The target is Stage 0 sporulation protein A homolog, from Bacillota.

Target sequence: MSTILLVEDNPHIMKINSSCLSMEDYSVLEAADAAQCRYMLSNNDVDLVILDIMLPDGDGISLCREIKAKYDIPILFLSALSENDDIITALRAGGDDYLPKPYDIQVLIARVEARLRSVRKDKRYISFGRLRLDTVSMAAYFADNDLLTTQKEFSILLMLARNIGSTVPKAELYENVWGLPYSDNANALFTAVSRLNKKLDDNKADVTITYERGKGYALESI

Starting binder sequence: DDEDEEDEEEDEELEELAKSPTKESRDKVLELLQKHQQKVYKKAKDPFSERARRYRRRHRGGRRR

Predicted structure:
Amino acid sequence: MSTILLVEDNPHIMKINSSCLSMEDYSVLEAADAAQCRYMLSNNDVDLVILDIMLPDGDGISLCREIKAKYDIPILFLSALSENDDIITALRAGGDDYLPKPYDIQVLIARVEARLRSVRKDKRYISFGRLRLDTVSMAAYFADNDLLTTQKEFSILLMLARNIGSTVPKAELYENVWGLPYSDNANALFTAVSRLNKKLDDNKADVTITYERGKGYALESI
Amino acid sequence: DDEDEEDEEEDEELEELAKSPTKESRDKVLELLQKHQQKVYKKAKDPFSERARRYRRRHRGGRRR
């Protein structure tokens, strides 16, 4: 479920926008000013910000620059400022889209969906070399061929792919994937890695899982 | 009529309708939300223009003196 932060000081417009976005199955956080916006961003995982330029306690364009310096979150401006210079300034500050007030609610929904589709695609897939992990379907591909991993094998790959350049200790890897306390006799992890490496090798993958004694497992390019 | 009180009641009605729409009612609820937005913007006498002028004076090189 995608989380949207609405930054709007008009309480009626806030409720209208929050209601329509909630109907589309988004989680909606509300901020009435720049201070609340900063608070919500620091305390929540936000996937998209809808930002008014004219805020009671600040400038939304300056706030956009601030957000973009700290977060990789798309920003849709929603503002009564509709002169070309206002729009150009907002987009050059890092805004990903701009919708002048008044607006068609269905256009707002469509723009939000389009921006979140790009974000979800980036977050949905994790790639290393030609290995591609689909975190929604829980399927691993190499060069568009399904590796036919088990759930445990996919979870091993996912955790290692999120830690490229480091090793993951075997106890940590086992406990995260199996949800059970690690034991020195945890042959299930060794067996799963061995089967997974065989699937990678059978597909002539450009990646492999390595083990470094005393440190753990890593996903590395060949 | 009292615009603030009427708007608050309509906000609450539409928010409740939006919580659990059927497939058929979804488009109708969106249409009602659109009409409410248009009403809010029309009833807001020149607040966008005034706020835009204040914003431009404050942030786009205008001086406040």
């Amino acid at each position: 479920m995608s989380t949207i932060l609405l930054v709007e000081d008009n309480p009626h417009i806030m409720k209208i926008n929050s209601s329509c976005l909630s109907m589309e199955d988004y989680s909606v956080l509300e901020a009435a000013d720049a201070a609340q916006c900063r608070y919500m961003l620091s305390n929540n995982d936000v996937d998209l910000v809808i930002l008014d330029i004219m805020l009671p306690d600040g400038d939304g364009i300056s706030l956009c620059r601030e957000i973009k310096a700290k977060y990789d979150i798309p920003i849709l401006f929603l503002s009564a400022l509709s002169e070309n210079d206002d729009i150009i300034t907002a987009l050059r500050a890092g805004g990903d889209d701009y919708l002048p007030k008044p607006y068609d609610i269905q256009v707002l929904i469509a723009r939000v969906e389009a921006r979140l589709r790009s974000v979800r695609k980036d977050k949905r897939y994790i790639s290393f070399g030609r290995l591609r992990l689909d975190t929604v379907s829980m399927a691993a591909y190499f060069a568009d061929n399904d590796l036919l991993t088990t759930q445990k094998e996919f979870s091993i790959l996912l955790m290692l792919a999120r830690n490229i350049g480091s090793t993951v200790p075997k106890a940590e890897l086992y406990e995260n994937v199996w949800g059970l306390p690690y034991s020195d006799n945890a042959n299930a992890l060794f067996t799963a890695v061995s089967r997974l490496n065989k699937k990678l090798d059978d597909n002539k993958a450009d990646v492999t899982i390595t083990y470094e004694r005393g440190k753990g497992y890593a996903l590395e390019s060949i | 009529d009292d615009e603030d009180e009427e708007d608050e009641e309509e906000d609450e009605e539409l928010e409740e309708l939006a919580k659990s729409p059927t497939k058929e009612s979804r488009d109708k609820v969106l249409e009602l939300l659109q009409k409410h937005q248009q009403k809010v913007y029309k009833k807001a006498k020149d607040p966008f223009s005034e706020r835009a002028r204040r914003y431009r004076r404050r942030h786009r090189g205008g001086r406040r003196r």

All structures and binding outcomes here are computed predictions, untested by experiment.

Problem: Binder Pro21, in the loop between the helices, rests against target Met23. What does P21A do?

Solution: Predicted binding is stronger, and this mutant becomes the parent. Ala21 only grazes Met23, so contacts do not explain the gain. Removing the rigid proline may let the loop settle more comfortably.

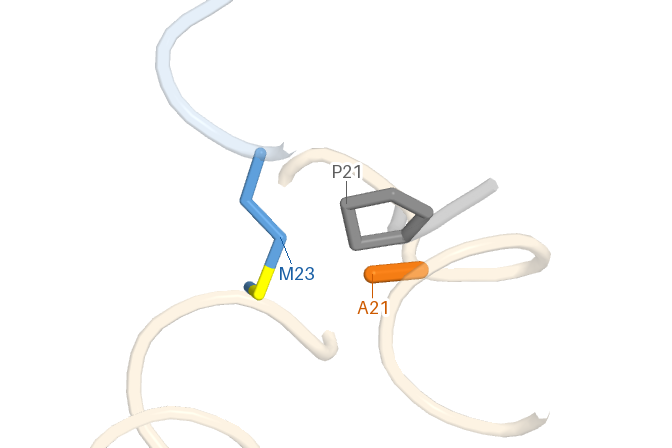
P21A beside target Met23, with the old side chain gray, the new one orange and target residues blue. The close-ups each come from a single predicted structure, whose polar contacts are dashed; the description keeps to bonds found in a majority of the models.

Problem: On helix 2, binder Val40 touches target His12 and Ile13, Arg56 forms salt bridges with target Glu83 and Asp86, and Arg60 also pairs with Asp86. How does V40N/R56Y/R60Y fare?

Solution: Predicted binding is weaker, so the parent stays. Asn40 keeps only His12, neither tyrosine finds a steady contact, and binder Arg51 loses its hydrogen bond to the target Met54 backbone. Lost hydrophobic contact and lost charge pairing could both contribute.

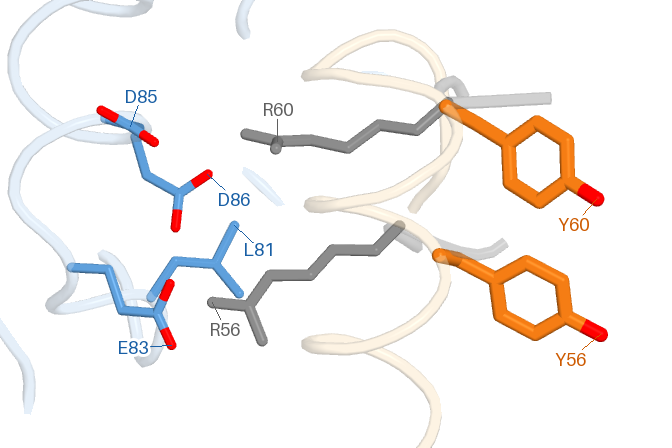
R56Y and R60Y near target Leu81, Glu83, Asp85 and Asp86.

Problem: Binder Gln37, on helix 2, lies against target Ile16 and Tyr103 and hydrogen-bonds to the Tyr103 backbone. What follows from Q37S?

Solution: The edit is predicted to diminish binding and is dropped. Ser37 retains only Ile16. Serine can form hydrogen bonds, but is probably too short to reach that backbone.

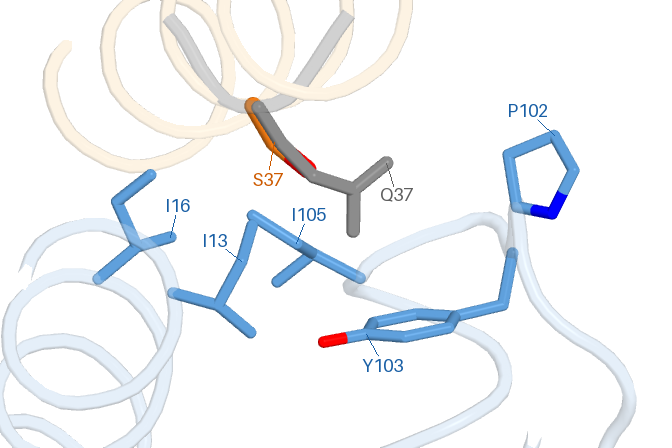
Q37S among target Ile13, Ile16, Pro102, Tyr103 and Ile105.

Problem: Binder Tyr41, on helix 2, nestles against target Ile13, Lys101, Pro102 and Tyr103. What is the effect of Y41E?

Solution: It is predicted to destabilize the complex, and Tyr41 stays. Glu41 still touches Ile13 and Lys101, even forming a salt bridge with the lysine, but loses Pro102 and Tyr103. A charge pair apparently cannot replace the ring's broad contact.

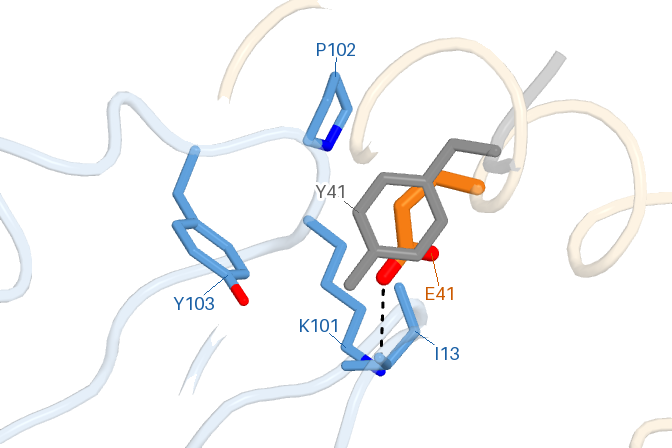
Y41E with target Ile13, Lys101, Pro102 and Tyr103.

Problem: Binder Asp11, on helix 1, hydrogen-bonds to target His12 and touches Lys15. Binder Arg56 pairs with target Glu83 and Asp86, while binder His59 meets target Asp59. What does D11T/R56Y/H59F do?

Solution: Predicted binding is about the same, and the parent stays. Thr11 keeps the hydrogen bond, Tyr56 touches target Leu81 and hydrogen-bonds to Asp86, and Phe59 covers target Gly58 and Asp59. These contacts may offset the lost salt bridges.

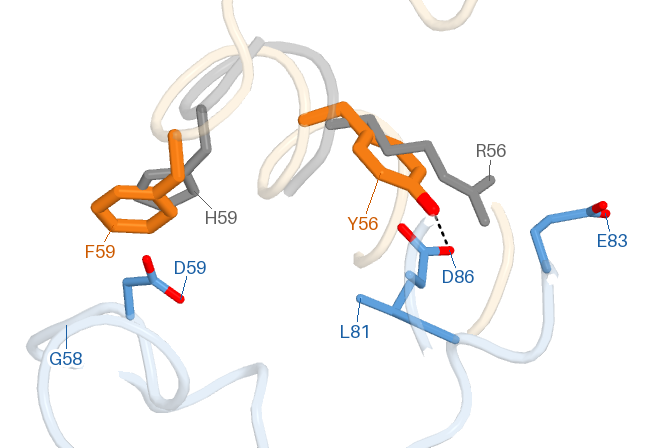
R56Y and H59F with target Gly58, Asp59, Leu81, Glu83 and Asp86.

Problem: Binder Asp7, early in helix 1, leans on target His12. How does D7I compare?

Solution: This edit is predicted to boost binding and joins the parent. Ile7 touches the same histidine, whose ring may suit a nonpolar neighbor better than a carboxylate. Elsewhere, binder Ala21 settles against target Met23, while binder Gln37 loses target Ile16.

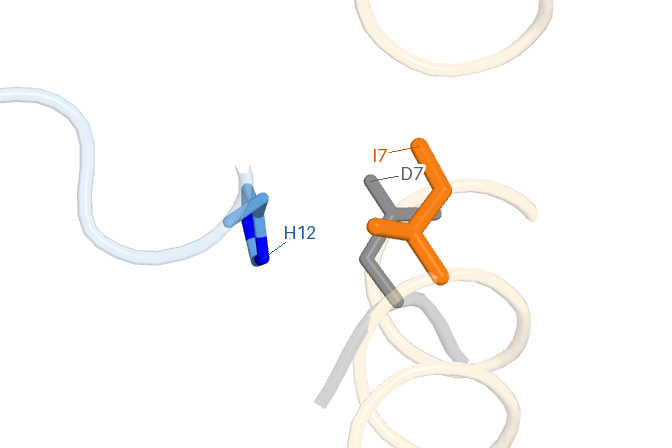
D7I next to target His12.

Problem: Binder Arg56 now touches target Leu81 as well as pairing with Glu83 and Asp86. What does R56Y do alone?

Solution: Predicted binding hardly moves, so Arg56 stays. Tyr56 keeps Leu81 and hydrogen-bonds to Asp86, while binder Tyr55 loses its hydrogen bond to target Asp59. The salt bridges from this position seem replaceable.

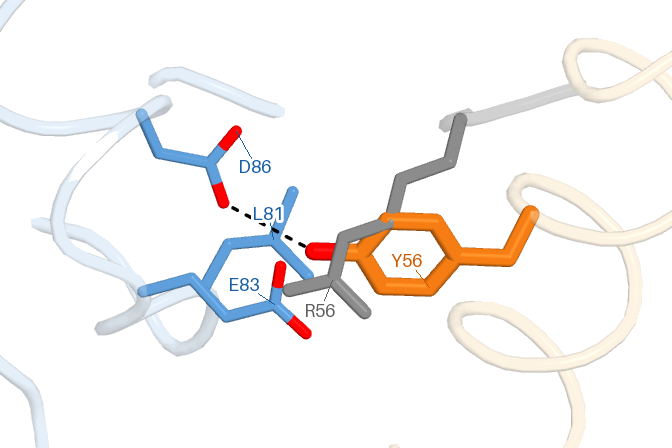
R56Y with target Leu81, Glu83 and Asp86.

Problem: Binder Asp11 contacts target His12 and Lys15, and Arg56 contacts target Leu81, Glu83 and Asp86. Binder Ser49, on helix 2, has no steady partner. What comes of D11T/S49E/R56Y?

Solution: The mutant is predicted to stabilize the complex, and all three edits carry forward. Thr11 preserves the aspartate's contacts, Glu49 makes no lasting ones, and Tyr56 rests on Asp86. Binder Glu8, Leu30 and Gln37 gain target His12, Gln106 and Ile16, respectively, although binder Tyr55 again loses its hydrogen bond. R56Y alone made little difference, which points toward the other edits or the combination, but no single edit can be credited.

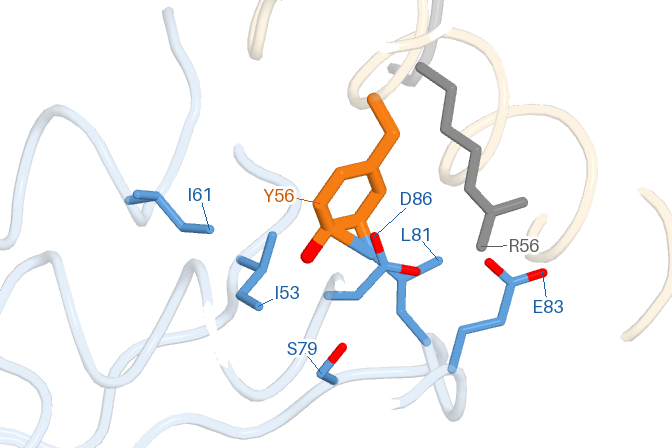
R56Y with target Ile53, Ile61, Ser79, Leu81, Glu83 and Asp86.

Problem: Binder Glu6, on helix 1, has no steady target contact. What does E6R do?

Solution: Predicted binding is essentially unchanged, and the edit is left out. Arg6 finds no partner either, probably leaving the reversed charge little to act on. Binder Leu30 loses target Gln106 without evident cost.

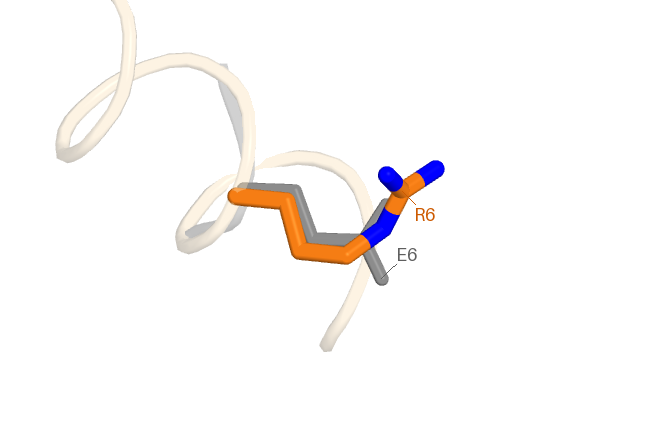
E6R, with no target residue close enough to draw.

Problem: Binder Glu8, on helix 1, sits against target His12. How does E8R fare?

Solution: The complex is predicted to be about as stable, so Glu8 stays. Arg8 only brushes His12, suggesting that this contact contributes little.

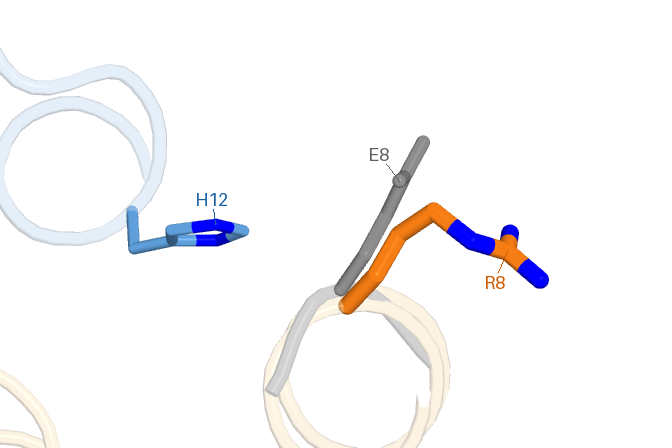
E8R near target His12.

Problem: Binder Glu50, on helix 2, makes no lasting contact with the target. What follows from E50R?

Solution: Predicted binding holds level, and the parent is kept. Arg50 also lacks a partner, which likely explains the indifference. Binder Tyr56 gains a hydrogen bond to target Asp86 with no net benefit.

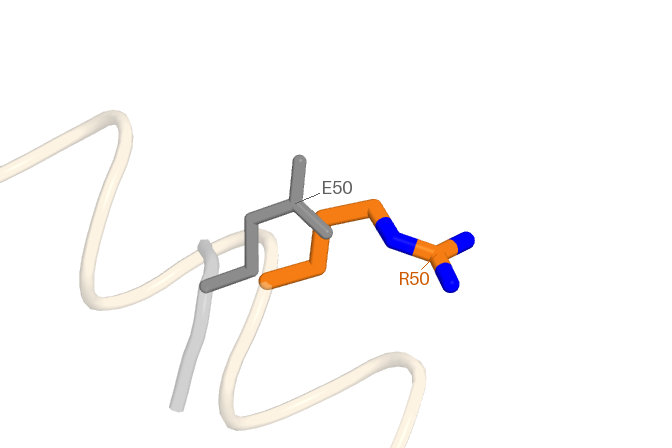
E50R, with no target residue near enough to show.

Problem: Binder Thr11 contacts target His12 and Lys15, Ala18 on helix 1 fits against target Ser19 and Met23, and Arg60 grazes target Asp59. What does T11D/A18Y/R60N do?

Solution: Predicted binding is far weaker, and the mutant is discarded. Asp11 and Asn60 have no steady contacts, Tyr18 only skims Met23, and binder Glu8 and Glu15 lose target His12 and Lys15. Earlier parents accommodated Asp11, so bulky Tyr18 may be prying helix 1 away, though the edits are not tested separately.

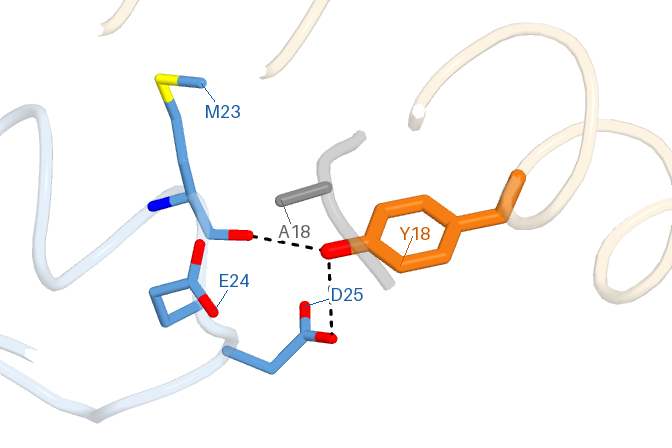
A18Y near target Met23, Glu24 and Asp25, with the old binder laid onto the new pose.

Problem: In the present parent, binder Gln37 touches target Ile16 and hydrogen-bonds to the Tyr103 backbone. What does Q37S do here?

Solution: Again it is predicted to diminish binding and is dropped. Ser37 keeps Ile16 but loses Tyr103. The same result in two parents supports the idea that glutamine's reach matters.

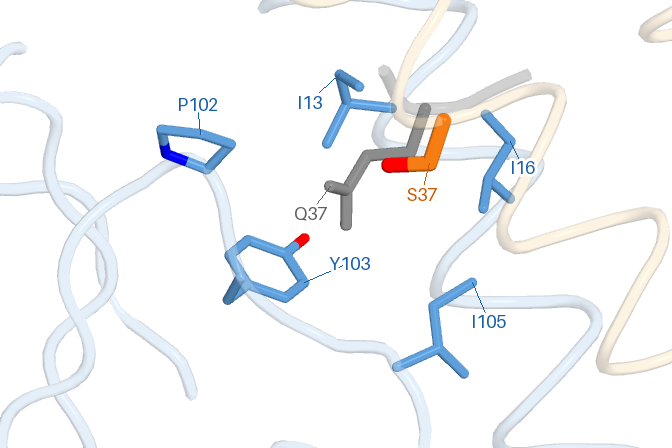
Q37S in this parent, with target Ile13, Ile16, Pro102, Tyr103 and Ile105.

Problem: Binder Leu30, on helix 2, sits among target Cys20, Met23, Gln106 and Ile109. What is the effect of L30P?

Solution: It is predicted to destabilize the complex greatly, so Leu30 stays. Pro30 makes only glancing contact with target Met23, Ile105 and Gln106. Binder Ala18 and Ala21 lose target Ser19 and Met23, and binder Arg26 loses its salt bridge to target Glu24. Proline probably both underfills the site and distorts the helix, since it has no backbone NH to donate.

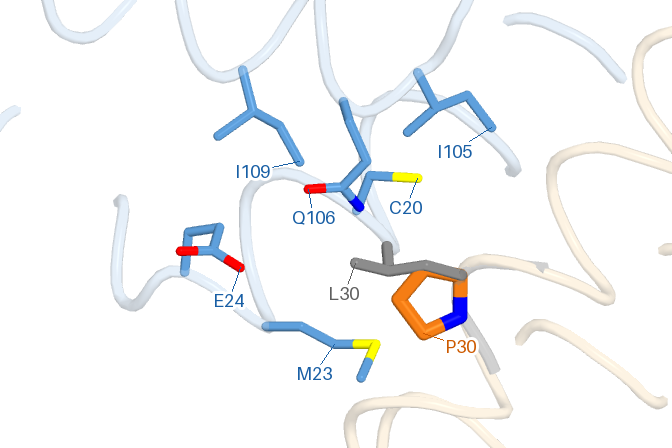
L30P among target Cys20, Met23, Glu24, Ile105, Gln106 and Ile109.

Problem: Binder His59, on helix 2, now only brushes target Asp59. What does H59F do alone?

Solution: Predicted binding is much the same, and His59 stays. Phe59 lies against target Gly58 and Asp59, but this polar loop probably offers a hydrophobic ring little reward.

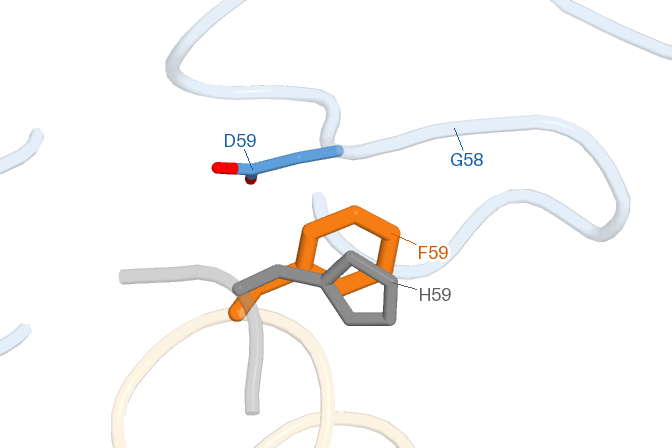
H59F with target Gly58 and Asp59.

The best design is the last parent, D7I/D11T/P21A/S49E/R56Y, with far stronger predicted binding than the start.

Final binder sequence: DDEDEEIEEETEELEELAKSATKESRDKVLELLQKHQQKVYKKAKDPFEERARRYYRRHRGGRRR

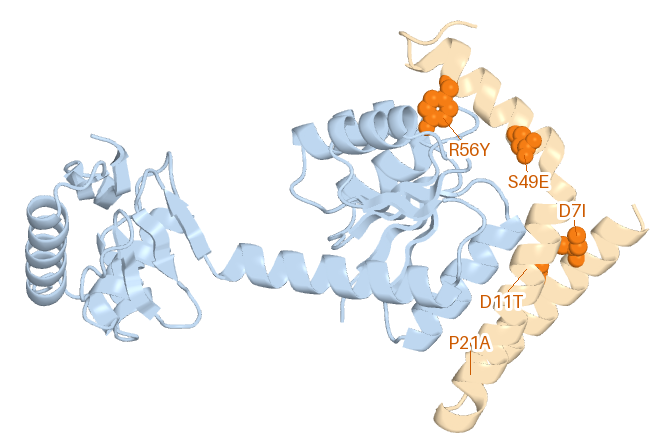
The final complex, with the target pale blue, the binder pale orange and side chains that differ from the start as orange spheres.

The predictions favor an intact helix 2 laid along target Ile13, Ile16, Cys20 and Met23 and the stretch from Lys101 to Ile109. On the binder, they favor a hydrophobic, helix-compatible residue such as Leu30, a long hydrogen-bonding side chain such as Gln37, and an aromatic ring such as Tyr41. Binder Arg26, Leu33, Gln34 and Arg51 also contact the target, but their roles are untested.

Nonpolar Ile7 beside target His12 and Ala21 in the loop are each preferred. Small Ala18 and hydrophobic Val40 look worth keeping, though that evidence comes from combined edits. Binder position 56 accepts arginine or tyrosine, while reversing the charge at 6, 8 or 50, or placing phenylalanine at 59, changes little. The predictions argue against proline at 30, a short side chain at 37, trading the ring at 41 for a charge and, less certainly, bulk at 18.